Interviewer: The target is the iron dicitrate transport regulator FecR, from Gammaproteobacteria. Its sequence, which may be one domain of the protein:
MSLAEPTAEVVAQAIDWRVRLASGLAPVEELEACVRWRRLHPSHEQAWQRLAVFDGRLGGMPPPQASQALRYRDRRTVLKGLALLLGGTALAGGTSLGLHGTPWLAEQRTATGERRRLALPDGGWLQMNSGTALDLAFDSQQRRVRLLAGEIMIQTGKQGAERPFWVDTPMGRLQALGTGFTVRLGEDSVLLAVEEGAVAVRPSAGQQTAAVVHAGEQARFDRQGVFAAQPLDRDALAWREGYLVVRQWPLARLCAELGRYRSGVLRCDPTVADLLISGVFPVGETDRALAALGHSLPVRARYLTRWWVTLEPA
And the binder everything starts from, 68 residues long:
DDDDEIEYDLSEYSLSEVMEMLEVQAKNYEEFVRDYGDGDDEEDYRATKREYKSFMRSLRQKLMDLLQ

Structure prediction before any mutation:
């Protein structure tokens, strides 16, 4: 036992490996290097196992904390996929040649907290929410958006509208049959909200018959199928104007949603997680939104840093 | 970077919480560095970068202390 006791240097190395592998961008070679390092000496494996035992997956964490940790790991996985897919090219706007029958190709990415509006070559618009990544490919045969991460609103244009308008996601393909809709890509499902016209949905692994979602409706779908449509929640579209509209939400839900618009972690102490809140919160000024909560609820925001914030009892 | 003398009170946090903080912060730091563009304020970028490094250093030291 004592012969395997790790030195401070070995412990530091184990921490460095854990961080490197958690970044979401580690190639397979890095994983193999970590295994080789763990096998060099018993004390290396002992240090590694001390860190692994305290992983949040061991069941000792409260459900809200475990749920929040899962969301951060999910975002890490999404960003990893994004980085591989985009190849590091940031050609904002791409080329405008697609208007003359040549392909119009662009890669677009918004940072955390950034919202962006783009003119499309067909005369329409695309609006990107926080943490969104997509590819645009417009040519003589189609108008294609490939959504890789995040949330978009689309208003289709009239130029060359005989060409189908596709939105591709990992979960399936959407075809615009009208002019206005919003797509939010989650880890396991897509939320489609239709304001104008209709959208046909073809899940990637499901039957070939498309399901149609009509104006005034929203629906989730995954790889297998489309869930029952529900009335459109227009409040959920307010991010396009820079706001969250909140009606009797649990505070934990508000935390999760506001967290989309800031870097770092916004935690909700379980003791206040079920308190109900209503209001309109600016997504561009999340610190102001957090401060305002104390006016309505017995809560305060505790800042360990600007990147680690907990809502807790006042 | 020794000019970052901010000390954080980490006494309330468990080993698993500090490890999670460090993992999340390192991920966010990589995104921050990757997403920096020519249009961004370079002075603010450098200050934010120092702040990221200072917090990660404190978290790493806390982990070292907890694991010794």
């Amino acid at each position: 036992m004592s012969l395997a006791e790790p030195t401070a240097e070995v412990v530091a190395q184990a921490i460095d490996w854990r961080v490197r592998l958690a970044s979401g961008l580690a190639p397979v070679e890095e994983l193999e290097a970590c295994v080789r390092w763990r096998r060099l000496h018993p004390s290396h494996e002992q240090a590694w196992q001390r860190l692994a035992v305290f992983d949040g997956r061991l069941g000792g964490m409260p459900p809200p904390q475990a749920s929040q940790a899962l969301r951060y790991r999910d975002r890490r996985t999404v960003l990893k996929g994004l980085a591989l897919l985009l190849g590091g090219t940031a050609l904002a706007g791409g080329t405008s040649l697609g208007l003359h029958g040549t392909p119009w190709l662009a890669e677009q990415r918004t940072a955390t907290g950034e919202r962006r509006r783009l003119a499309l070559p067909d005369g329409g618009w695309l609006q990107m929410n926080s943490g969104t990544a997509l590819d645009l490919a417009f040519d003589s045969q189609q108008r294609r958006v490939r959504l890789l991460a995040g949330e978009i609103m689309i208003q289709t244009g009239k130029q060359g509208a005989e060409r189908p308008f596709w939105v591709d996601t990992p979960m399936g393909r959407l075809q615009a049959l009208g002019t206005g809709f919003t797509v939010r890509l989650g880890e396991d499902s897509v939320l489609l909200a239709v304001e104008e016209g209709a959208v046909a949905v073809r899940p990637s692994a499901g039957q070939q018959t498309a399901a149609v979602v009509h104006a005034g409706e929203q629906a989730r779908f995954d790889r297998q199928g489309v869930f029952a449509a529900q009335p459109l929640d227009r409040d959920a579209l307010a991010w396009r104007e820079g706001y969250l509209v909140v009606r009797q939400w649990p505070l934990a839900r508000l935390c999760a949603e506001l967290g989309r618009y800031r870097s770092g972690v916004l935690r909700c102490d379980p003791t206040v997680a079920d308190l109900l809140i209503s209001g309109v919160f600016p997504v561009g000024e999340t610190d102001r939104a957090l401060a305002a909560l104390g006016h309505s609820l017995p809560v305060r925001a505790r800042y360990l840093t600007r990147w680690w914030v907990t809502l807790e009892p006042a | 970077d020794d000019d970052d003398e901010i000390e954080y009170d980490l006494s309330e946090y468990s080993l698993s919480e500090v490890m999670e903080m460090l993992e999340v912060q390192a991920k966010n730091y990589e995104e921050f560095v990757r997403d920096y563009g020519d249009g961004d304020d370079e002075e603010d970028y450098r200050a934010t970068k120092r702040e990221y490094k200072s917090f990660m250093r404190s978290l790493r030291q806390k982990l070292m202390d907890l694991l010794q």
Every structure and every verdict on binding here comes from computation, not from a measurement.

Interviewer: Take E51->Y, F55->M and L63->F together, all in the binder's second helix. What do they do to the strength of the complex?

Designer: They weaken it by a large margin, according to the predictions, so the starting sequence remains the working design. There, E51 forms a salt bridge with the target's R306 and lies on W307, F55 rests against L304 and T305, and L63 covers I15. The model can't place the new side chains reliably. One plausible factor is that tyrosine gives up the negative charge facing R306, but the three swaps can't be separated.

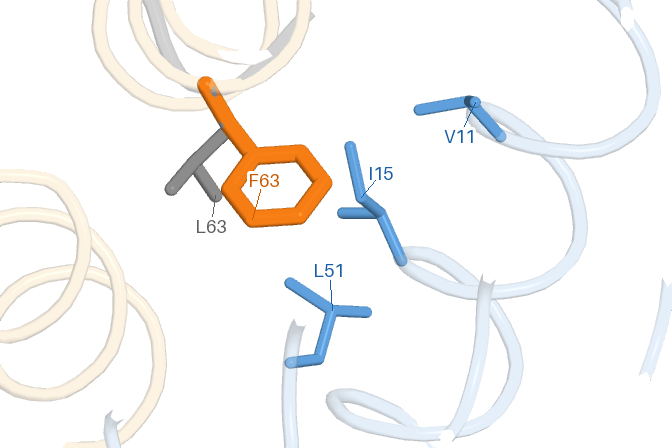
L63->F laid onto the earlier design's pose, near target residues V11, I15 and L51; the old side chain is gray, the new one orange and the target blue. Here and below, any dashes link polar atoms that lie close in one sampled model; the text follows the consensus of the predictions, so the two can differ.

Interviewer: Next, A26->V in the first helix with L67->Q near the end of the second. Could they boost the binder's avidity for the target?

Designer: No, they likely reduce binding, and neither is kept. A26 only grazes the target's V19. L67 does more: its side chain sits among V11, I15, R50 and L51, and its backbone hydrogen-bonds to R50. The variant's pose is too uncertain to read contacts from. I'd infer that polar glutamine suits that greasy pocket less well than leucine, though A26->V may share the blame.

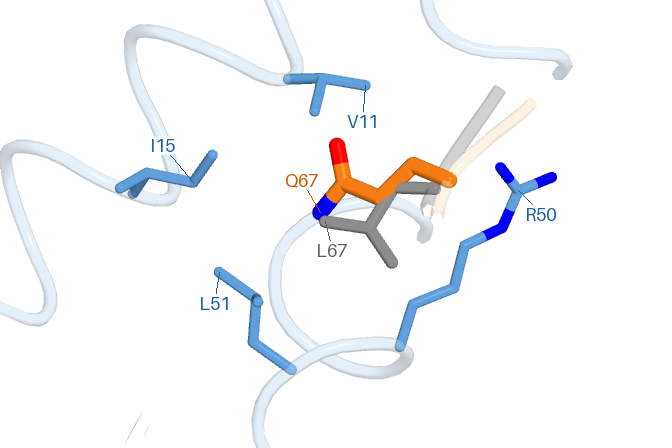
L67->Q laid onto the earlier design's pose, with target residues V11, I15, R50 and L51.

Interviewer: Relative to the working design, is the E20->L, E51->K variant a tighter or a looser binder?

Designer: Neither; the predicted affinity is about the same, and the working design stays. E20, in the first helix, has only a faint contact with the target's M61, and L20 finds nothing steady. K51 loses the salt bridge to R306 and the contact with W307, which fits a positive charge replacing a negative one beside an arginine. The pose shifts too, and T48 drops its hydrogen bond to R306. Why those losses cost so little, the contacts don't explain.

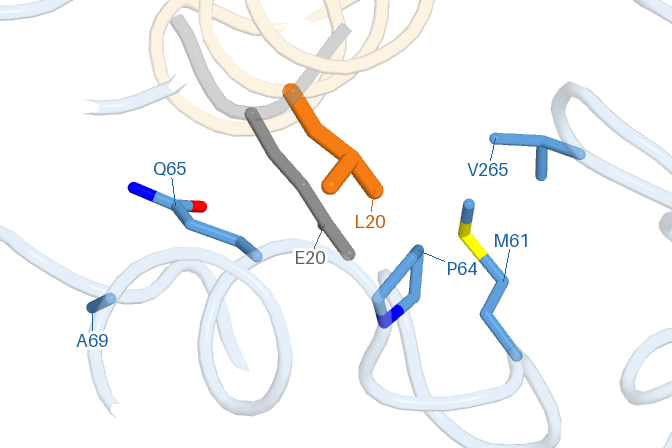
E20->L, with target residues M61, P64, Q65, A69 and V265.

Interviewer: Now E20->R and Q25->R in the first helix, plus Y52->F in the second. Is this variant worse at binding than the working design?

Designer: Yes, it is predicted to be worse, and all three are dropped. Q25 and Y52 both lie against the target's W307 in the working design, while E20 contributes little. No trustworthy pose emerges for the variant. The likeliest strain is electrostatic: two added arginines, and one acid lost, on a binder facing a target surface that already carries several arginines. Y52->F is a milder change, but nothing here clears it.

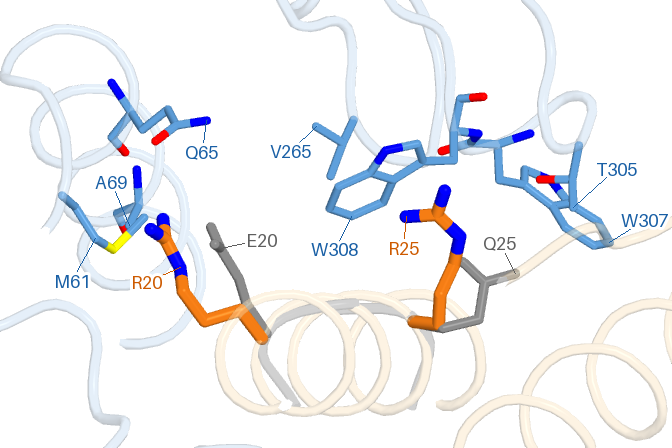
E20->R and Q25->R laid onto the earlier design's pose, with target residues M61, Q65, A69, V265, T305, W307 and W308.

Interviewer: Tell me whether S16->Q, R34->N and R60->A leave the binder better or worse than the working design.

Designer: Worse, by the model's reckoning, so they go no further. S16, at the start of the first helix, touches the target's F54. R34, near that helix's far end, has no lasting contact. R60, in the second helix, forms a salt bridge with D16. The new contacts can't be read with confidence, but alanine has no charge to offer D16, and that probably matters. The trio doesn't prove it.

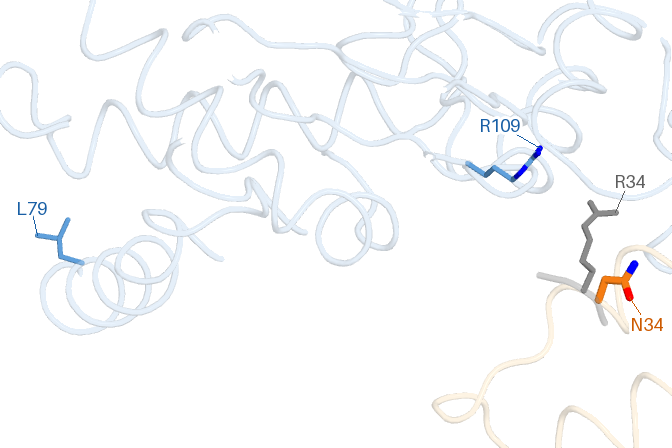
R34->N, with target residues L79 and R109.

Interviewer: What do D9->Q, in the loop before the first helix, and N28->H, in that helix, do to the strength of the complex?

Designer: Nothing notable is predicted, and the working design is unchanged. Q9 brushes the target's L304 just as lightly as D9 did. N28 only skims S263 and G264, whereas H28 sits more firmly on G264. The pose moves a little. A fuller contact with one small glycine is probably too minor a gain to register.

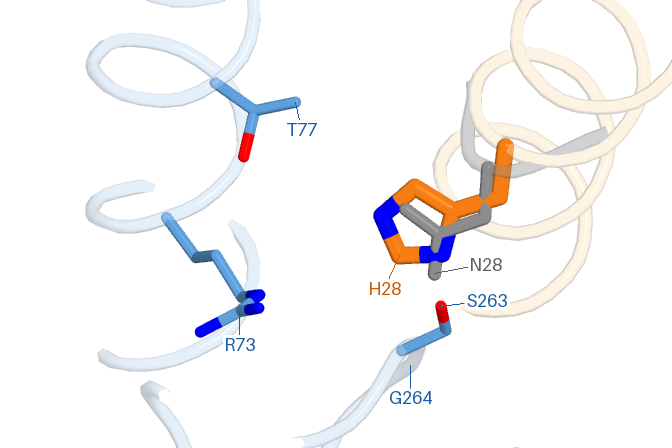
N28->H, with target residues R73, T77, S263 and G264.

Interviewer: Could N28->S, R34->V and R60->S boost the binder's avidity?

Designer: No, they likely reduce it, and none is carried forward. N28 and R34 give up little recorded contact, but R60 again loses its charge opposite the target's D16. Serine is polar, yet it can't form a salt bridge, which is a reasonable suspect. The pose is uncertain, and the other two swaps can't be excluded.

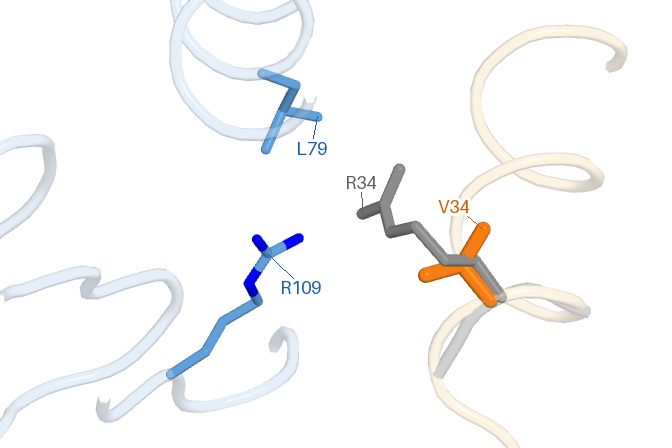
R34->V laid onto the earlier design's pose, with target residues L79 and R109.

Interviewer: Staying in the second helix: F55->L, R60->F and L63->F. Tighter or looser than the working design?

Designer: Looser, and by a wide margin in the predictions; the working design stands. F55 covers the target's L304 and T305, R60 pairs with D16, and L63 packs against I15. The model settles on no dependable arrangement for the replacements. Phenylalanine at 60 can't answer D16's charge, and leucine at 55 gives up an aromatic ring. Either could contribute, as could the bulkier residue at 63.

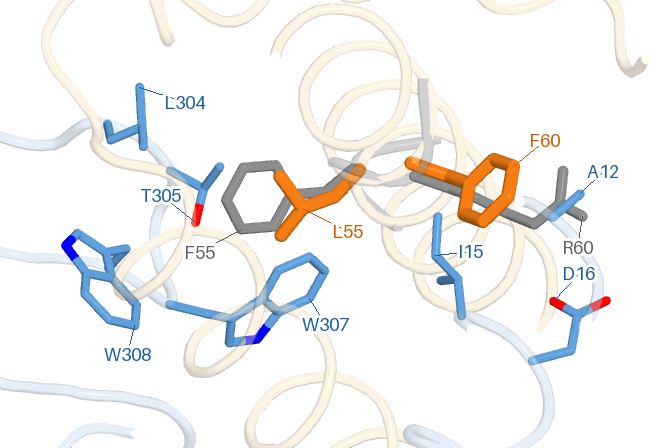
R60->F and F55->L laid onto the earlier design's pose, with target residues A12, I15, D16, L304, T305, W307 and W308.

Interviewer: Is the variant with E30->Y, E31->M and R60->F worse at binding than the working design?

Designer: Yes, it is expected to be worse, and the swaps are set aside. In the first helix, E30 only grazes the target's S23 and E31 has no steady contact, so the clearest recorded loss is again R60's salt bridge with D16. An uncharged ring is a poor substitute there, I'd infer. With no reliable pose, the two new side chains at 30 and 31 remain possible culprits.

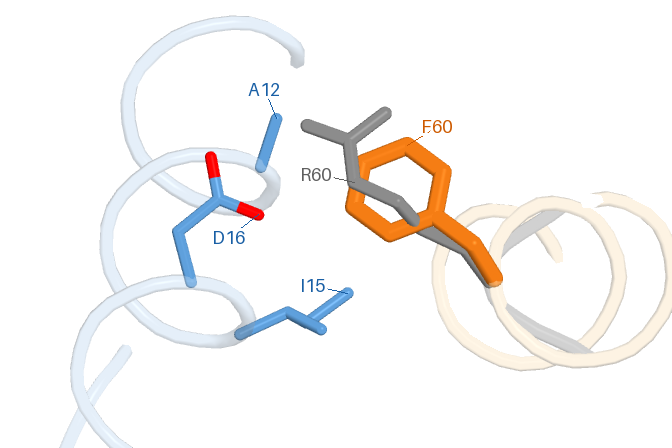
R60->F laid onto the earlier design's pose, with target residues A12, I15 and D16.

Interviewer: Tell me whether E17->R and K27->R, both in the first helix, leave the binder better or worse.

Designer: Worse, the predictions say, so both revert. E17 forms a salt bridge with the target's R267, and K27 rests on S23. Arginine at 17 would set like charge against like, which is the natural explanation. K27->R keeps its charge and looks gentler, but the pair was only modelled together, without a confident pose.

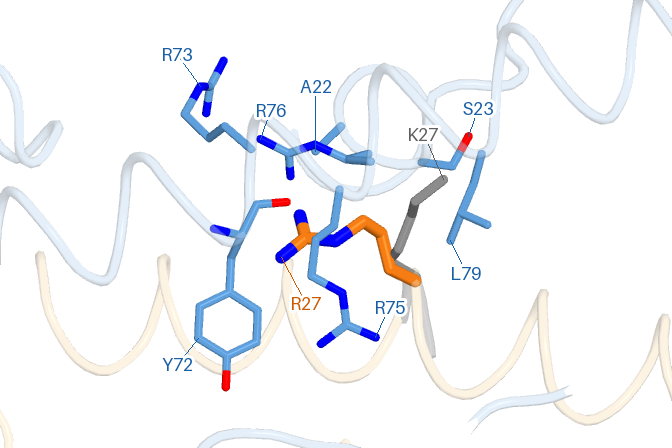
K27->R laid onto the earlier design's pose, with target residues A22, S23, Y72, R73, R75, R76 and L79.

Interviewer: What does E20->L, this time with Y52->Q in the second helix, do to the strength of the complex?

Designer: It strengthens it, in the model's view, and both swaps become part of the working design. L20 trades the light touch on the target's M61 for an equally light one on W308. Q52 still packs against W307, as Y52 did. L67's backbone loses its hydrogen bond to R50. A nonpolar side chain plausibly suits the tryptophan better than an acid, but the contact changes are too small to account for the gain with any certainty.

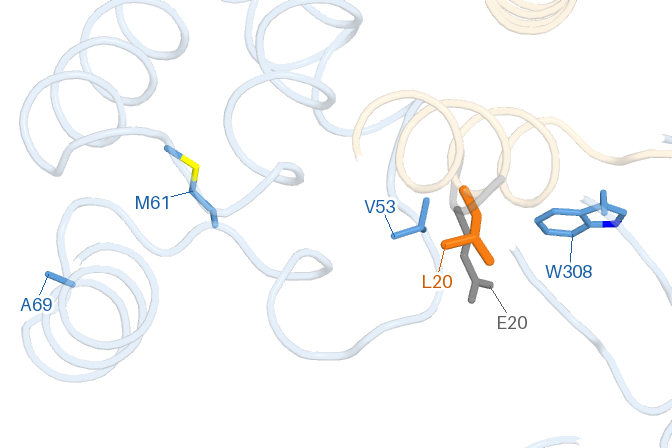
E20->L, with target residues V53, M61, A69 and W308.

Interviewer: On that new working design, could L10->V, Y13->L and S16->W boost the avidity?

Designer: No, they likely reduce binding, and heavily; all three are discarded. In the loop, L10 lightly touches the target's L304, while Y13 packs on L304 and hydrogen-bonds to R302. S16 lies against F54. Leucine at 13 can't keep a side-chain hydrogen bond, which probably hurts. Tryptophan at 16 is also a big jump in size, and the variant's pose is too unsure to apportion the damage.

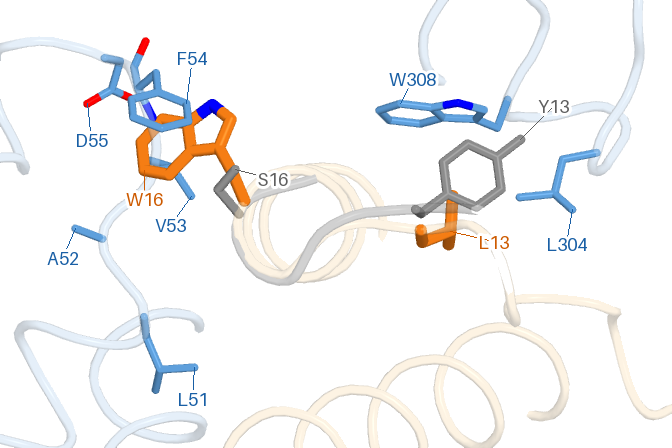
S16->W and Y13->L laid onto the earlier design's pose, with target residues L51, A52, V53, F54, D55, L304 and W308.

Interviewer: Then S16->E and D35->N in the first helix, with L59->A in the second. Tighter or looser?

Designer: Tighter, by a large predicted margin, and all three join the working design. E16 still packs on the target's F54. N35 loses D35's contact with A111, and position 59 has no steady contact either way. The pose shifts: L22 now reaches A22, and Q25 packs on T305 and hydrogen-bonds to it. Against that, E23 loses its packing on A22, and E51 loses both R306 and W307. The new contacts around Q25 and L22 may outweigh those losses, but which swap drives the shift is unresolved.

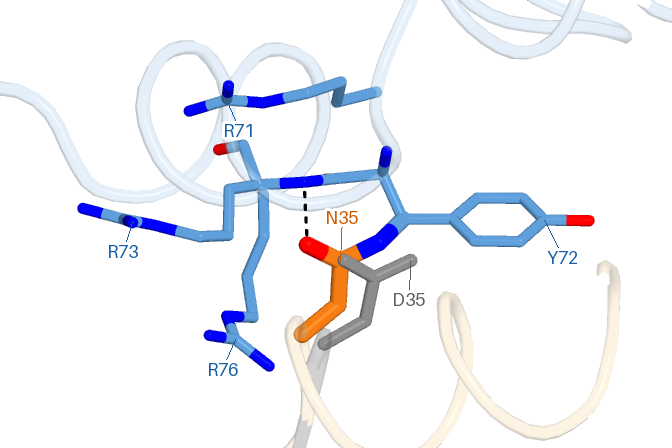
D35->N, with the old binder laid onto the new pose and target residues R71, Y72, R73 and R76.

Interviewer: Is the E23->L, N28->K variant, both swaps in the first helix, worse at binding than this working design?

Designer: Yes, it is predicted to be far worse, so neither is kept. That's despite some gains: L23 packs on the target's F54 where E23 only brushed A22, and K28 adds S263 and G264 to N28's contact with W307. But the pose shifts, and Y8 loses T305, M19 loses R18 and L22 swaps V19 for I15. Removing an acid and adding a base probably suits this arginine-bearing surface poorly, though the contacts alone don't explain so large a drop.

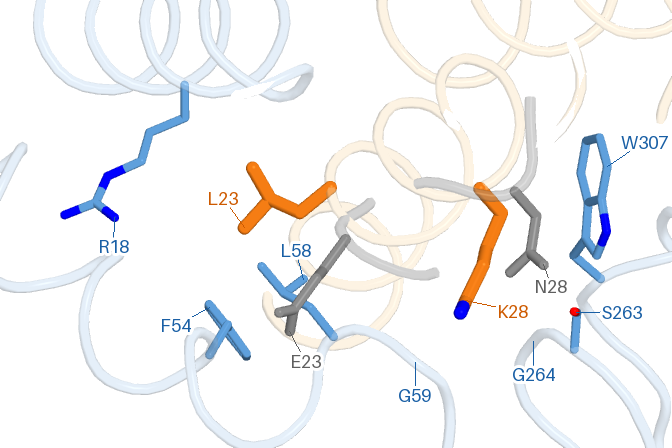
E23->L and N28->K, with target residues R18, F54, L58, G59, S263, G264 and W307.

Interviewer: So which design comes out on top?

Designer: The one carrying E20->L, Y52->Q, S16->E, D35->N and L59->A, predicted to bind far better than the start:
DDDDEIEYDLSEYSLEEVMLMLEVQAKNYEEFVRNYGDGDDEEDYRATKREQKSFMRSARQKLMDLLQ

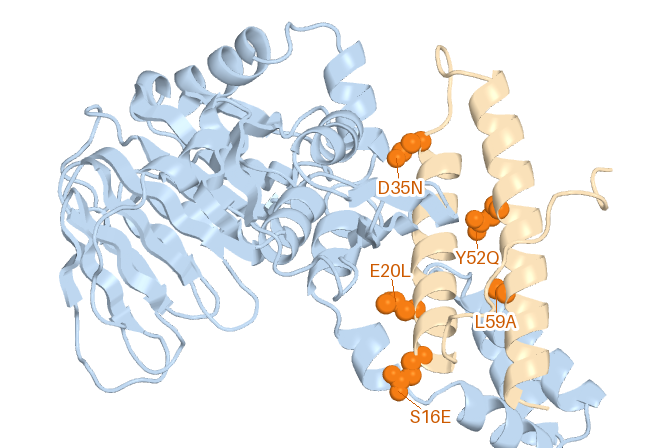
The whole final complex, target pale blue and binder pale orange, with the side chains that differ from the start as orange spheres.

Interviewer: What does this target want from a binder?

Designer: The predictions favor matching its charges. Acids at 12 and 17 pair with the target's R302 and R267, and a base at 60 pairs with D16. Every variant that loses R60 ranks worse, though always with other swaps alongside. R306 is more forgiving: in the final design D44 and T48 hold it without E51, and E51->K comes out level in its pair.

Between the charges, it wants nonpolar cover. L63, M64 and L67 sit on the V11 and I15 patch; keep leucine at 63 and 67, since phenylalanine and glutamine there appear only in losing variants. Y8, L10, Y13 and M21 cover L304, F55 now rests on T305, and Q25 bridges T305 and W307. Position 16 accepts glutamate against F54, while its glutamine and tryptophan variants lose in mixed company.

What to avoid is extra positive charge on the first helix: arginine at 17, 20 or 25 and lysine at 28 all feature in weaker predictions. None was modelled alone, so treat that as a strong hint, not a rule.